Antibody Fv variants against an Ancylobacter tail assembly chaperone

The target was a tail assembly chaperone from Ancylobacter, or possibly one domain of it. Its site was mostly helical, with acidic side chains lying beside nonpolar and aromatic ones.

Target sequence: MPIMDQLHTAQAATIPMVRVRHGSVVFDIDSLDEALAFATAHPHPGGAYEEMLRLLRGATDPEDVAEAGHAFQWWAEATNLVAGPVRC

Starting Fv: VH: QVQLVQSGAEVKKPGASVKVSCKAFGYTFGISELHWVRQAPGQGLEWVGWIFPGIGKTNYAQKFQGRVTMTRDTSISTAYMELSRLRSDDTAVYYCARRKSRGRSDSIWGQGTMVTVSS VL: DIQMTQSPSSVSASVGDRVTIACRASESVSNYLNWYQQRPGKAPQLLIYAASTLQSGVPSRFSGSGSGTDFTLTINSLQPEDFATYYCQQGRTTRRTFGGGTKLEIK

Co-folded model of the target and the binder:
């Protein structure tokens, strides 16, 4: 199995970290799986939310993974879920 | 429909700066990377960088670090690329493009903006 | 940055011919390789992504193959509208790079 080539692809499943909150709990989201789990647990139905979910579910290529992570960050910011750098 | 419309041609002197605009229609501007690619006359395509408009994150080709700045105004769905300290070999058509991603049907390119740098 | 080398730089062929264009990466890009078609005076258009997947609306005479460092674009039964320049582009890294292009001239 050409694991090394696929590991480059698998490592691209990591996204830039987004710190989010729900109630009093803070989560550090740094993978597509975590972003998808958080977004589905905290739905905000509408066109942008649904488009962001499609990007998270469909991302396999490094280009798509990075874009989906940024879409998650944008959604989290727009819906006031970020526990981000303002607290520092 | 979905389209990207760029600002008009520019003629500049060496040492000046140029700012090219790219207005998006028909899609959610903030959620898609927008790329800038240039093409000198008779030459191939050269990637300049991208911006993710929703959060303002950018990434530039190493060749352009320190000379290019990509920004946006989300209220008018418009991205900008500014290139400073122009020289004659910056003469090119500059394109903006939204890349294909799994949640989208197509890669969309602007019509291009000719920037001519001459003394 | 990953360097992309295309060959040949130009090719001349007749309608109905099969044409093959090669693209080589300086290091593995897995299958994150796109092909663009640029007709004279027009912006580039995406032809193939993920090395072998045709973009919607692209005729089946186009095909892509390869992975890692060596990739091929093939046009079967060349048509007059295929007169264009073709570029490969790697999408494995954040800083994208294009190949130098292959100009296809139809006689």

Binding was never measured, and all structures and outcomes here were computed by a prediction model. Binder residues are marked HC (heavy chain) or LC (light chain) and numbered sequentially along each chain; unmarked residues are the target's.

Trial 1 put alanine in place of HC Gly30, a CDR-H1 residue that only grazed Trp74. The prediction: a better binder. The added methyl group rested against Trp74, probably extending the nonpolar contact, although HC Ile31 lost touch with Leu55. This variant became the parent sequence.

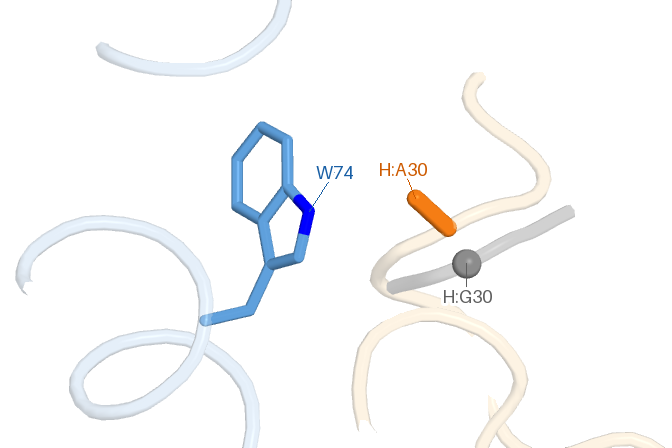
Alanine (orange) in place of HC Gly30 (gray), with the target's Trp74 (blue). Here and below, any dashes link polar atoms that lie close in one sampled model; the text counts only contacts that most of the models share.

Trial 2 combined threonine in place of HC Ser32, which brushed Glu51 and Glu67, with leucine in place of HC Arg99, which formed salt bridges from CDR-H3 to Glu63, Asp64 and Glu67. If these mutations went ahead, the parent sequence was expected to remain the better binder. The threonine only brushed Glu67, the leucine found no lasting partner, and HC Arg102 lost contacts too. Removing a positive charge from the acidic cluster was the likely cause, though neither mutation was tried alone.

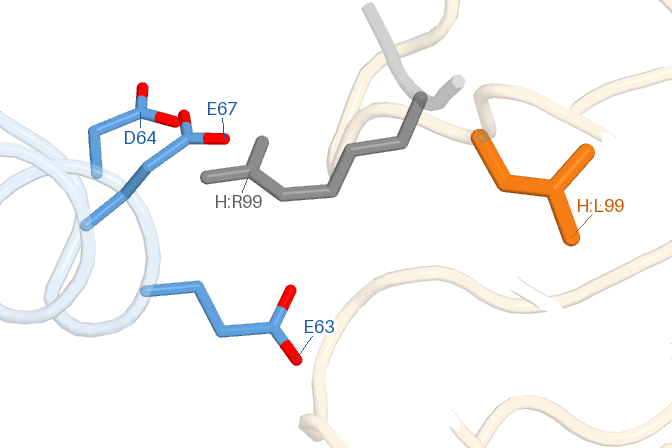
Leucine in place of HC Arg99, with the target's Glu63, Asp64 and Glu67.

Trial 3 put tyrosine in place of HC Arg104 in CDR-H3, which paired with Glu51 and Glu67 and lay against Leu55. For predicted binding, the mutation was harmful. Tyrosine offered only a hydrogen bond to Glu51, and HC Glu33 now sat close to Glu67. The arginine may have been offsetting repulsion between those two acids.

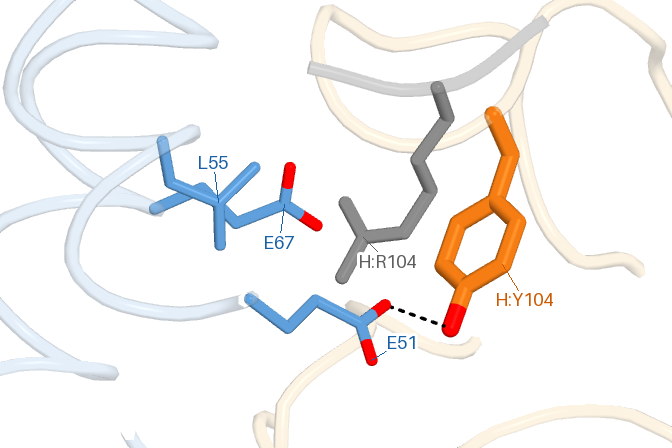
Tyrosine in place of HC Arg104, with the target's Glu51, Leu55 and Glu67.

Trial 4 used asparagine in place of the same HC Arg104 and glutamate in place of LC Arg96, a CDR-L3 salt-bridge partner of Glu63. The variant was one to drop, modelled to bind far worse. The asparagine scarcely reached Glu67, the new glutamate faced Glu63, and HC Glu33 again neared Glu67. Trading attraction for repulsion plausibly explained the loss, but each mutation's share was unknown.

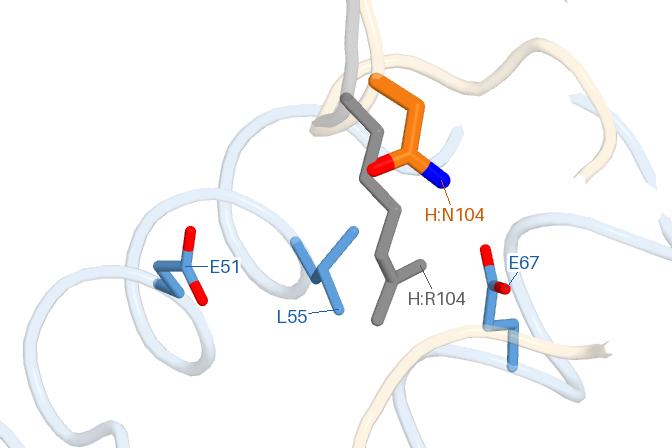
Asparagine in place of HC Arg104, with the target's Glu51, Leu55 and Glu67.

Trial 5 put alanine in place of HC Thr28, which hydrogen-bonded from CDR-H1 to Glu51. Per the model, this probably lowered affinity. Alanine made only glancing contact with Ala48 and Glu51, suggesting that the threonine's hydroxyl group mattered.

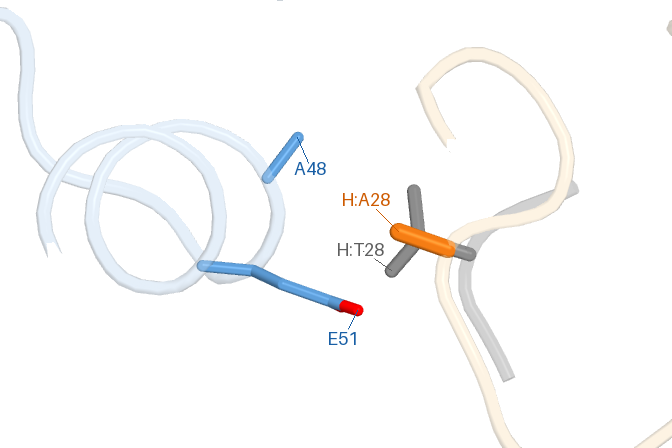
Alanine in place of HC Thr28, with the target's Ala48 and Glu51.

Trial 6 paired lysine in place of HC Arg99, at the acidic cluster, with glycine in place of HC Arg102, which touched Gly58 and hydrogen-bonded to Thr60 and Asp64. With both, the binder was predicted to grip the target better. Lysine bridged to Asp64 and Glu67, and glycine preserved the backbone bond to Asp64. HC Ile31 regained Leu55, while HC Trp50 and HC Ile55 slipped off His70. These contacts did not clearly explain the gain or assign it to either mutation. Both entered the parent sequence.

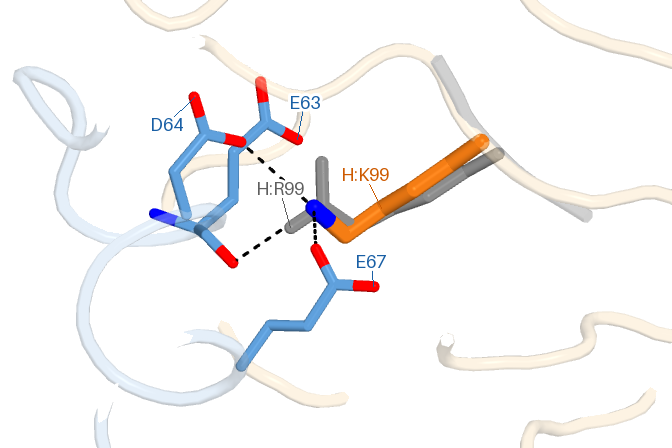
Lysine in place of HC Arg99, with the target's Glu63, Asp64 and Glu67.

Trial 7 put threonine in place of HC Glu33 in CDR-H1, which lay against Glu67 and made a backbone hydrogen bond to it. The computed result: a better binder. Threonine kept both contacts, so the benefit probably came from removing a negative charge beside an acid. HC Trp50 and HC Ile55 returned to His70, HC Lys99 exchanged Glu67 for Asp61, and HC Arg104 left Leu55. The mutation was carried forward.

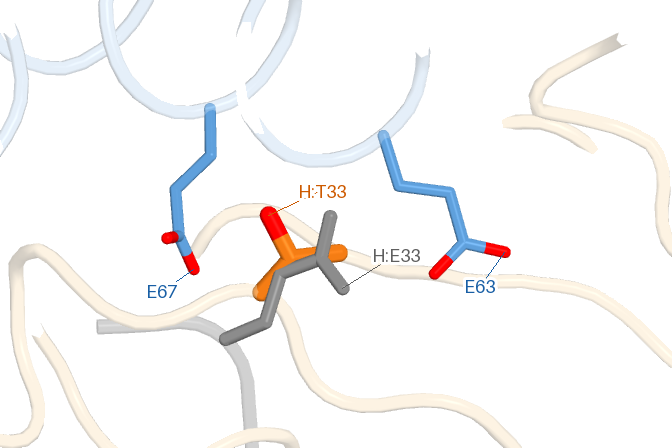
Threonine in place of HC Glu33, with the target's Glu63 and Glu67.

Trial 8 put histidine in place of HC Trp50, a CDR-H2 residue resting on His70. If it went ahead, the parent sequence was predicted to be by far the better binder. Histidine held no stable contact, and LC Thr94 lost Glu63, although HC His35 gained a hydrogen bond there. The smaller ring was probably unable to reach His70.

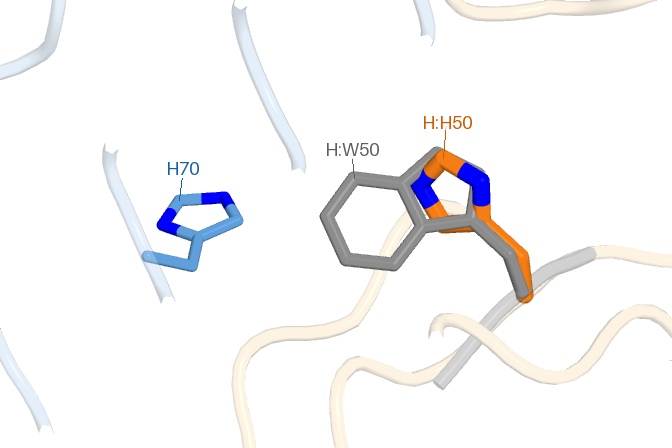
Histidine in place of HC Trp50, with the target's His70.

Trial 9 put tyrosine in place of LC Arg92 in CDR-L3, which only skimmed Pro62. For modelled binding, this was inconsequential, and the parent sequence stayed. Tyrosine skimmed Pro62 as well, suggesting a position too peripheral for its charge to matter.

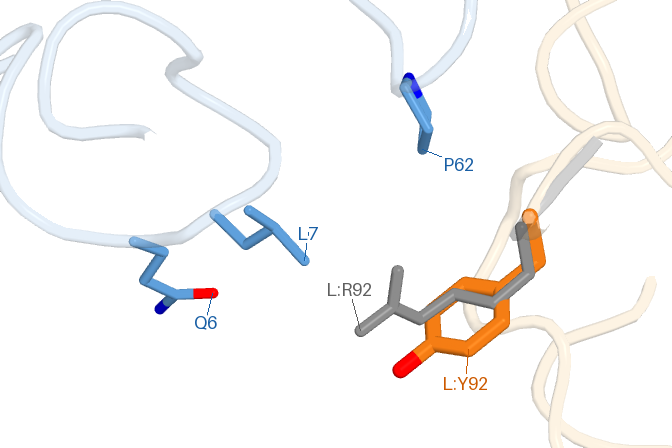
Tyrosine in place of LC Arg92, with the target's Gln6, Leu7 and Pro62.

Trial 10 put valine in place of HC Ile31, which nestled among Glu51, Leu55, Ala71 and Trp74. The variant brought no predicted gain or loss and was not kept. Valine held the same partners and added Ala48, so the shorter branched side chain apparently fitted about as well.

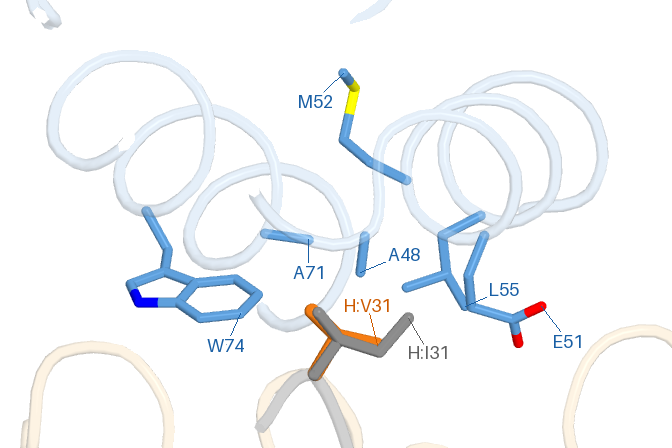
Valine in place of HC Ile31, with target residues including Ala48, Leu55, Ala71 and Trp74.

Trial 11 combined histidine in place of HC Ile31, in that same patch, with threonine in place of HC Trp50, the neighbour of His70. Per the model, the pair probably lowered affinity sharply. Histidine still contacted much of the patch, but threonine had no lasting contact, and HC Lys99 lost its bridge to Glu63. Losing the tryptophan could have sufficed, as in trial 8, though the histidine might also have contributed.

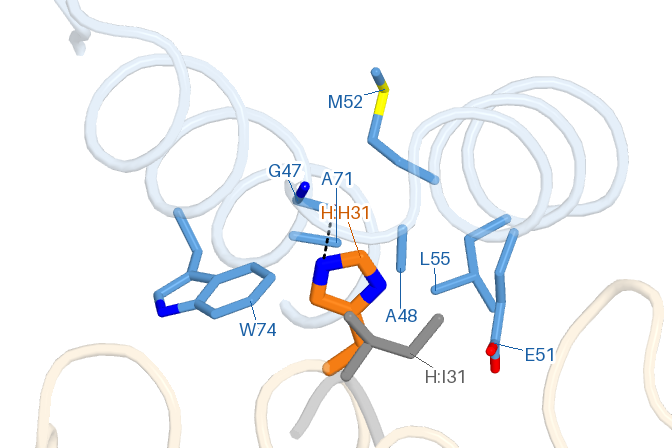
Histidine in place of HC Ile31, with target residues including Ala48, Met52, Leu55 and Trp74.

Trial 12 put proline in place of HC Ile31, again between Glu51, Leu55, Ala71 and Trp74. With it, the binder was expected to grip about the same, and isoleucine was retained. Proline kept only Glu51 and Trp74, implying that fully covering this patch was not essential.

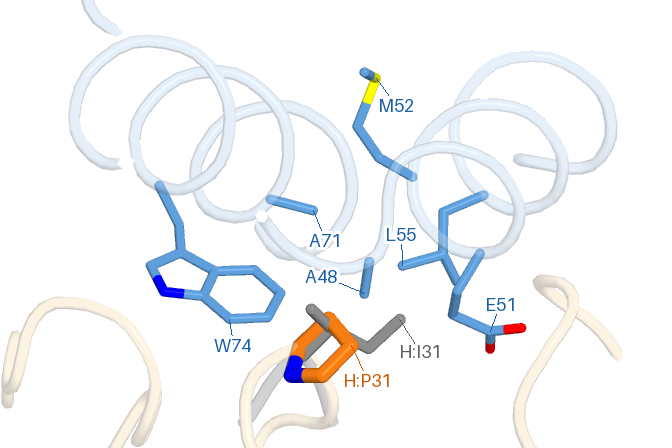
Proline in place of HC Ile31, with target residues including Glu51, Leu55, Ala71 and Trp74.

Trial 13 put asparagine in place of LC Ser30, a CDR-L1 residue with no persistent target contact. The prediction: no change in binding. Asparagine also stayed clear of the target, which likely explained the tie, and it was not adopted.

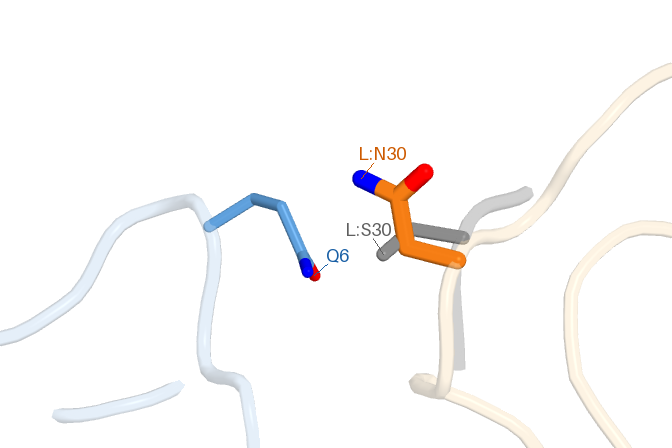
Asparagine in place of LC Ser30, with the target's Gln6.

Trial 14 put glycine back in place of HC Ala30, which leaned on Trp74. If the reversal went ahead, it was expected to roughly match the parent sequence, so alanine stayed. Glycine only grazed Trp74, but HC Gly54 gained a backbone hydrogen bond to it. That bond may have compensated, and the advantage seen in trial 1 seemed to depend on the surrounding sequence.

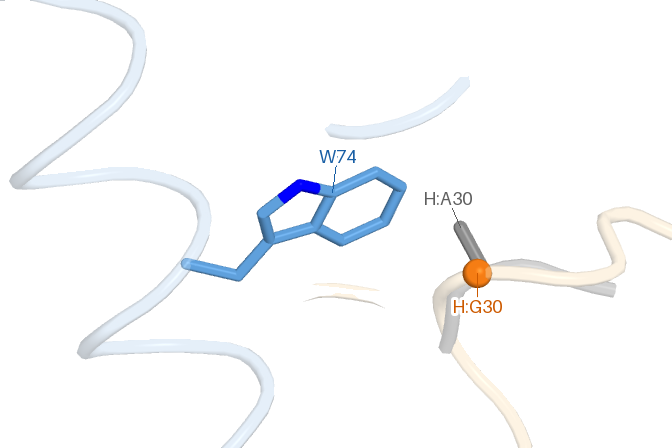
Glycine in place of HC Ala30, with the target's Trp74.

Trial 15 joined proline in place of HC Ile31, at the patch around Leu55 and Trp74, with glutamate in place of HC Thr33, against Glu67. For predicted binding, the combination was very harmful. Proline touched Ala48, Glu51 and Ala71 but not Trp74. Glutamate kept the Glu67 contacts, while HC Lys99 turned to Glu67 and gave up Asp61 and Glu63. Since proline alone had been tolerated, the restored negative charge was the likelier cause, perhaps aggravated by the proline.

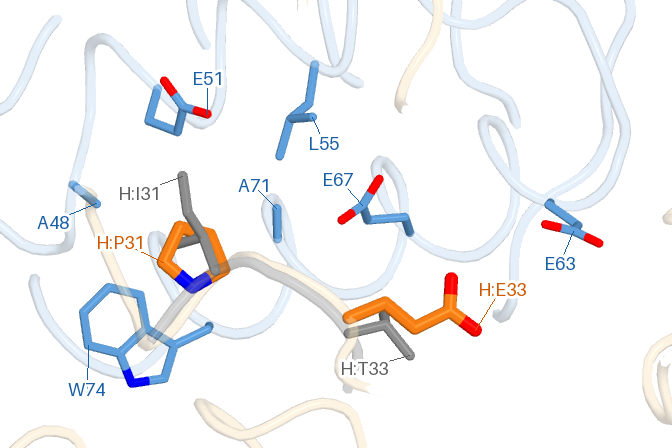
Proline in place of HC Ile31 and glutamate in place of HC Thr33, with target residues including Glu51, Glu63, Glu67 and Trp74.

The best design overall came from trial 7 and carried HC Ala30, HC Thr33, HC Lys99 and HC Gly102. It was predicted to bind far better than the start, with a confidently modelled interface.

Final Fv: VH: QVQLVQSGAEVKKPGASVKVSCKAFGYTFAISTLHWVRQAPGQGLEWVGWIFPGIGKTNYAQKFQGRVTMTRDTSISTAYMELSRLRSDDTAVYYCARKKSGGRSDSIWGQGTMVTVSS VL: DIQMTQSPSSVSASVGDRVTIACRASESVSNYLNWYQQRPGKAPQLLIYAASTLQSGVPSRFSGSGSGTDFTLTINSLQPEDFATYYCQQGRTTRRTFGGGTKLEIK

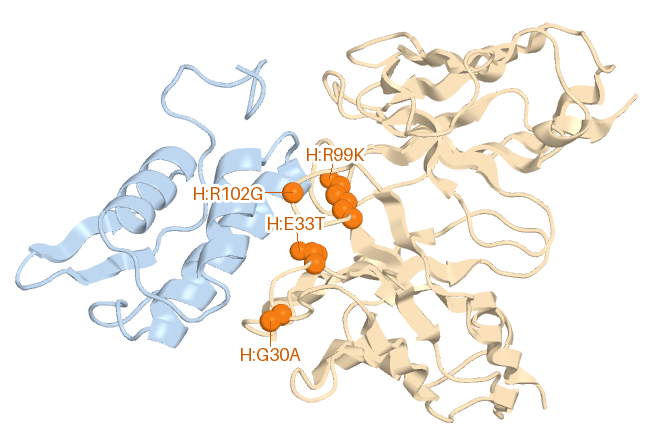
The final complex, with the target pale blue, the binder pale orange and side chains that differ from the start as orange spheres.

The predictions favored positive charge facing the target's acids: HC Lys99 at Asp61, Glu63 and Asp64, and LC Arg96 at Glu63, although both positions were changed only in double mutants. HC Arg104 was also preferred to tyrosine, despite not being among the final design's main contacts. Beside Glu67, neutral HC Thr33 did better than glutamate, and Glu51 was served by the hydroxyl of HC Thr28.

At His70, the predictions favored the large aromatic ring of HC Trp50, accompanied by HC Phe52, HC Ile55 and HC Lys57, which were never varied. Near Trp74, compact nonpolar residues sufficed, with isoleucine, valine or proline at HC position 31 and a context-dependent preference for alanine at HC position 30. The changes to avoid were acids facing Glu63 or Glu67, neutral replacements for the salt-bridging residues, loss of the HC Thr28 hydroxyl, and smaller side chains in place of HC Trp50.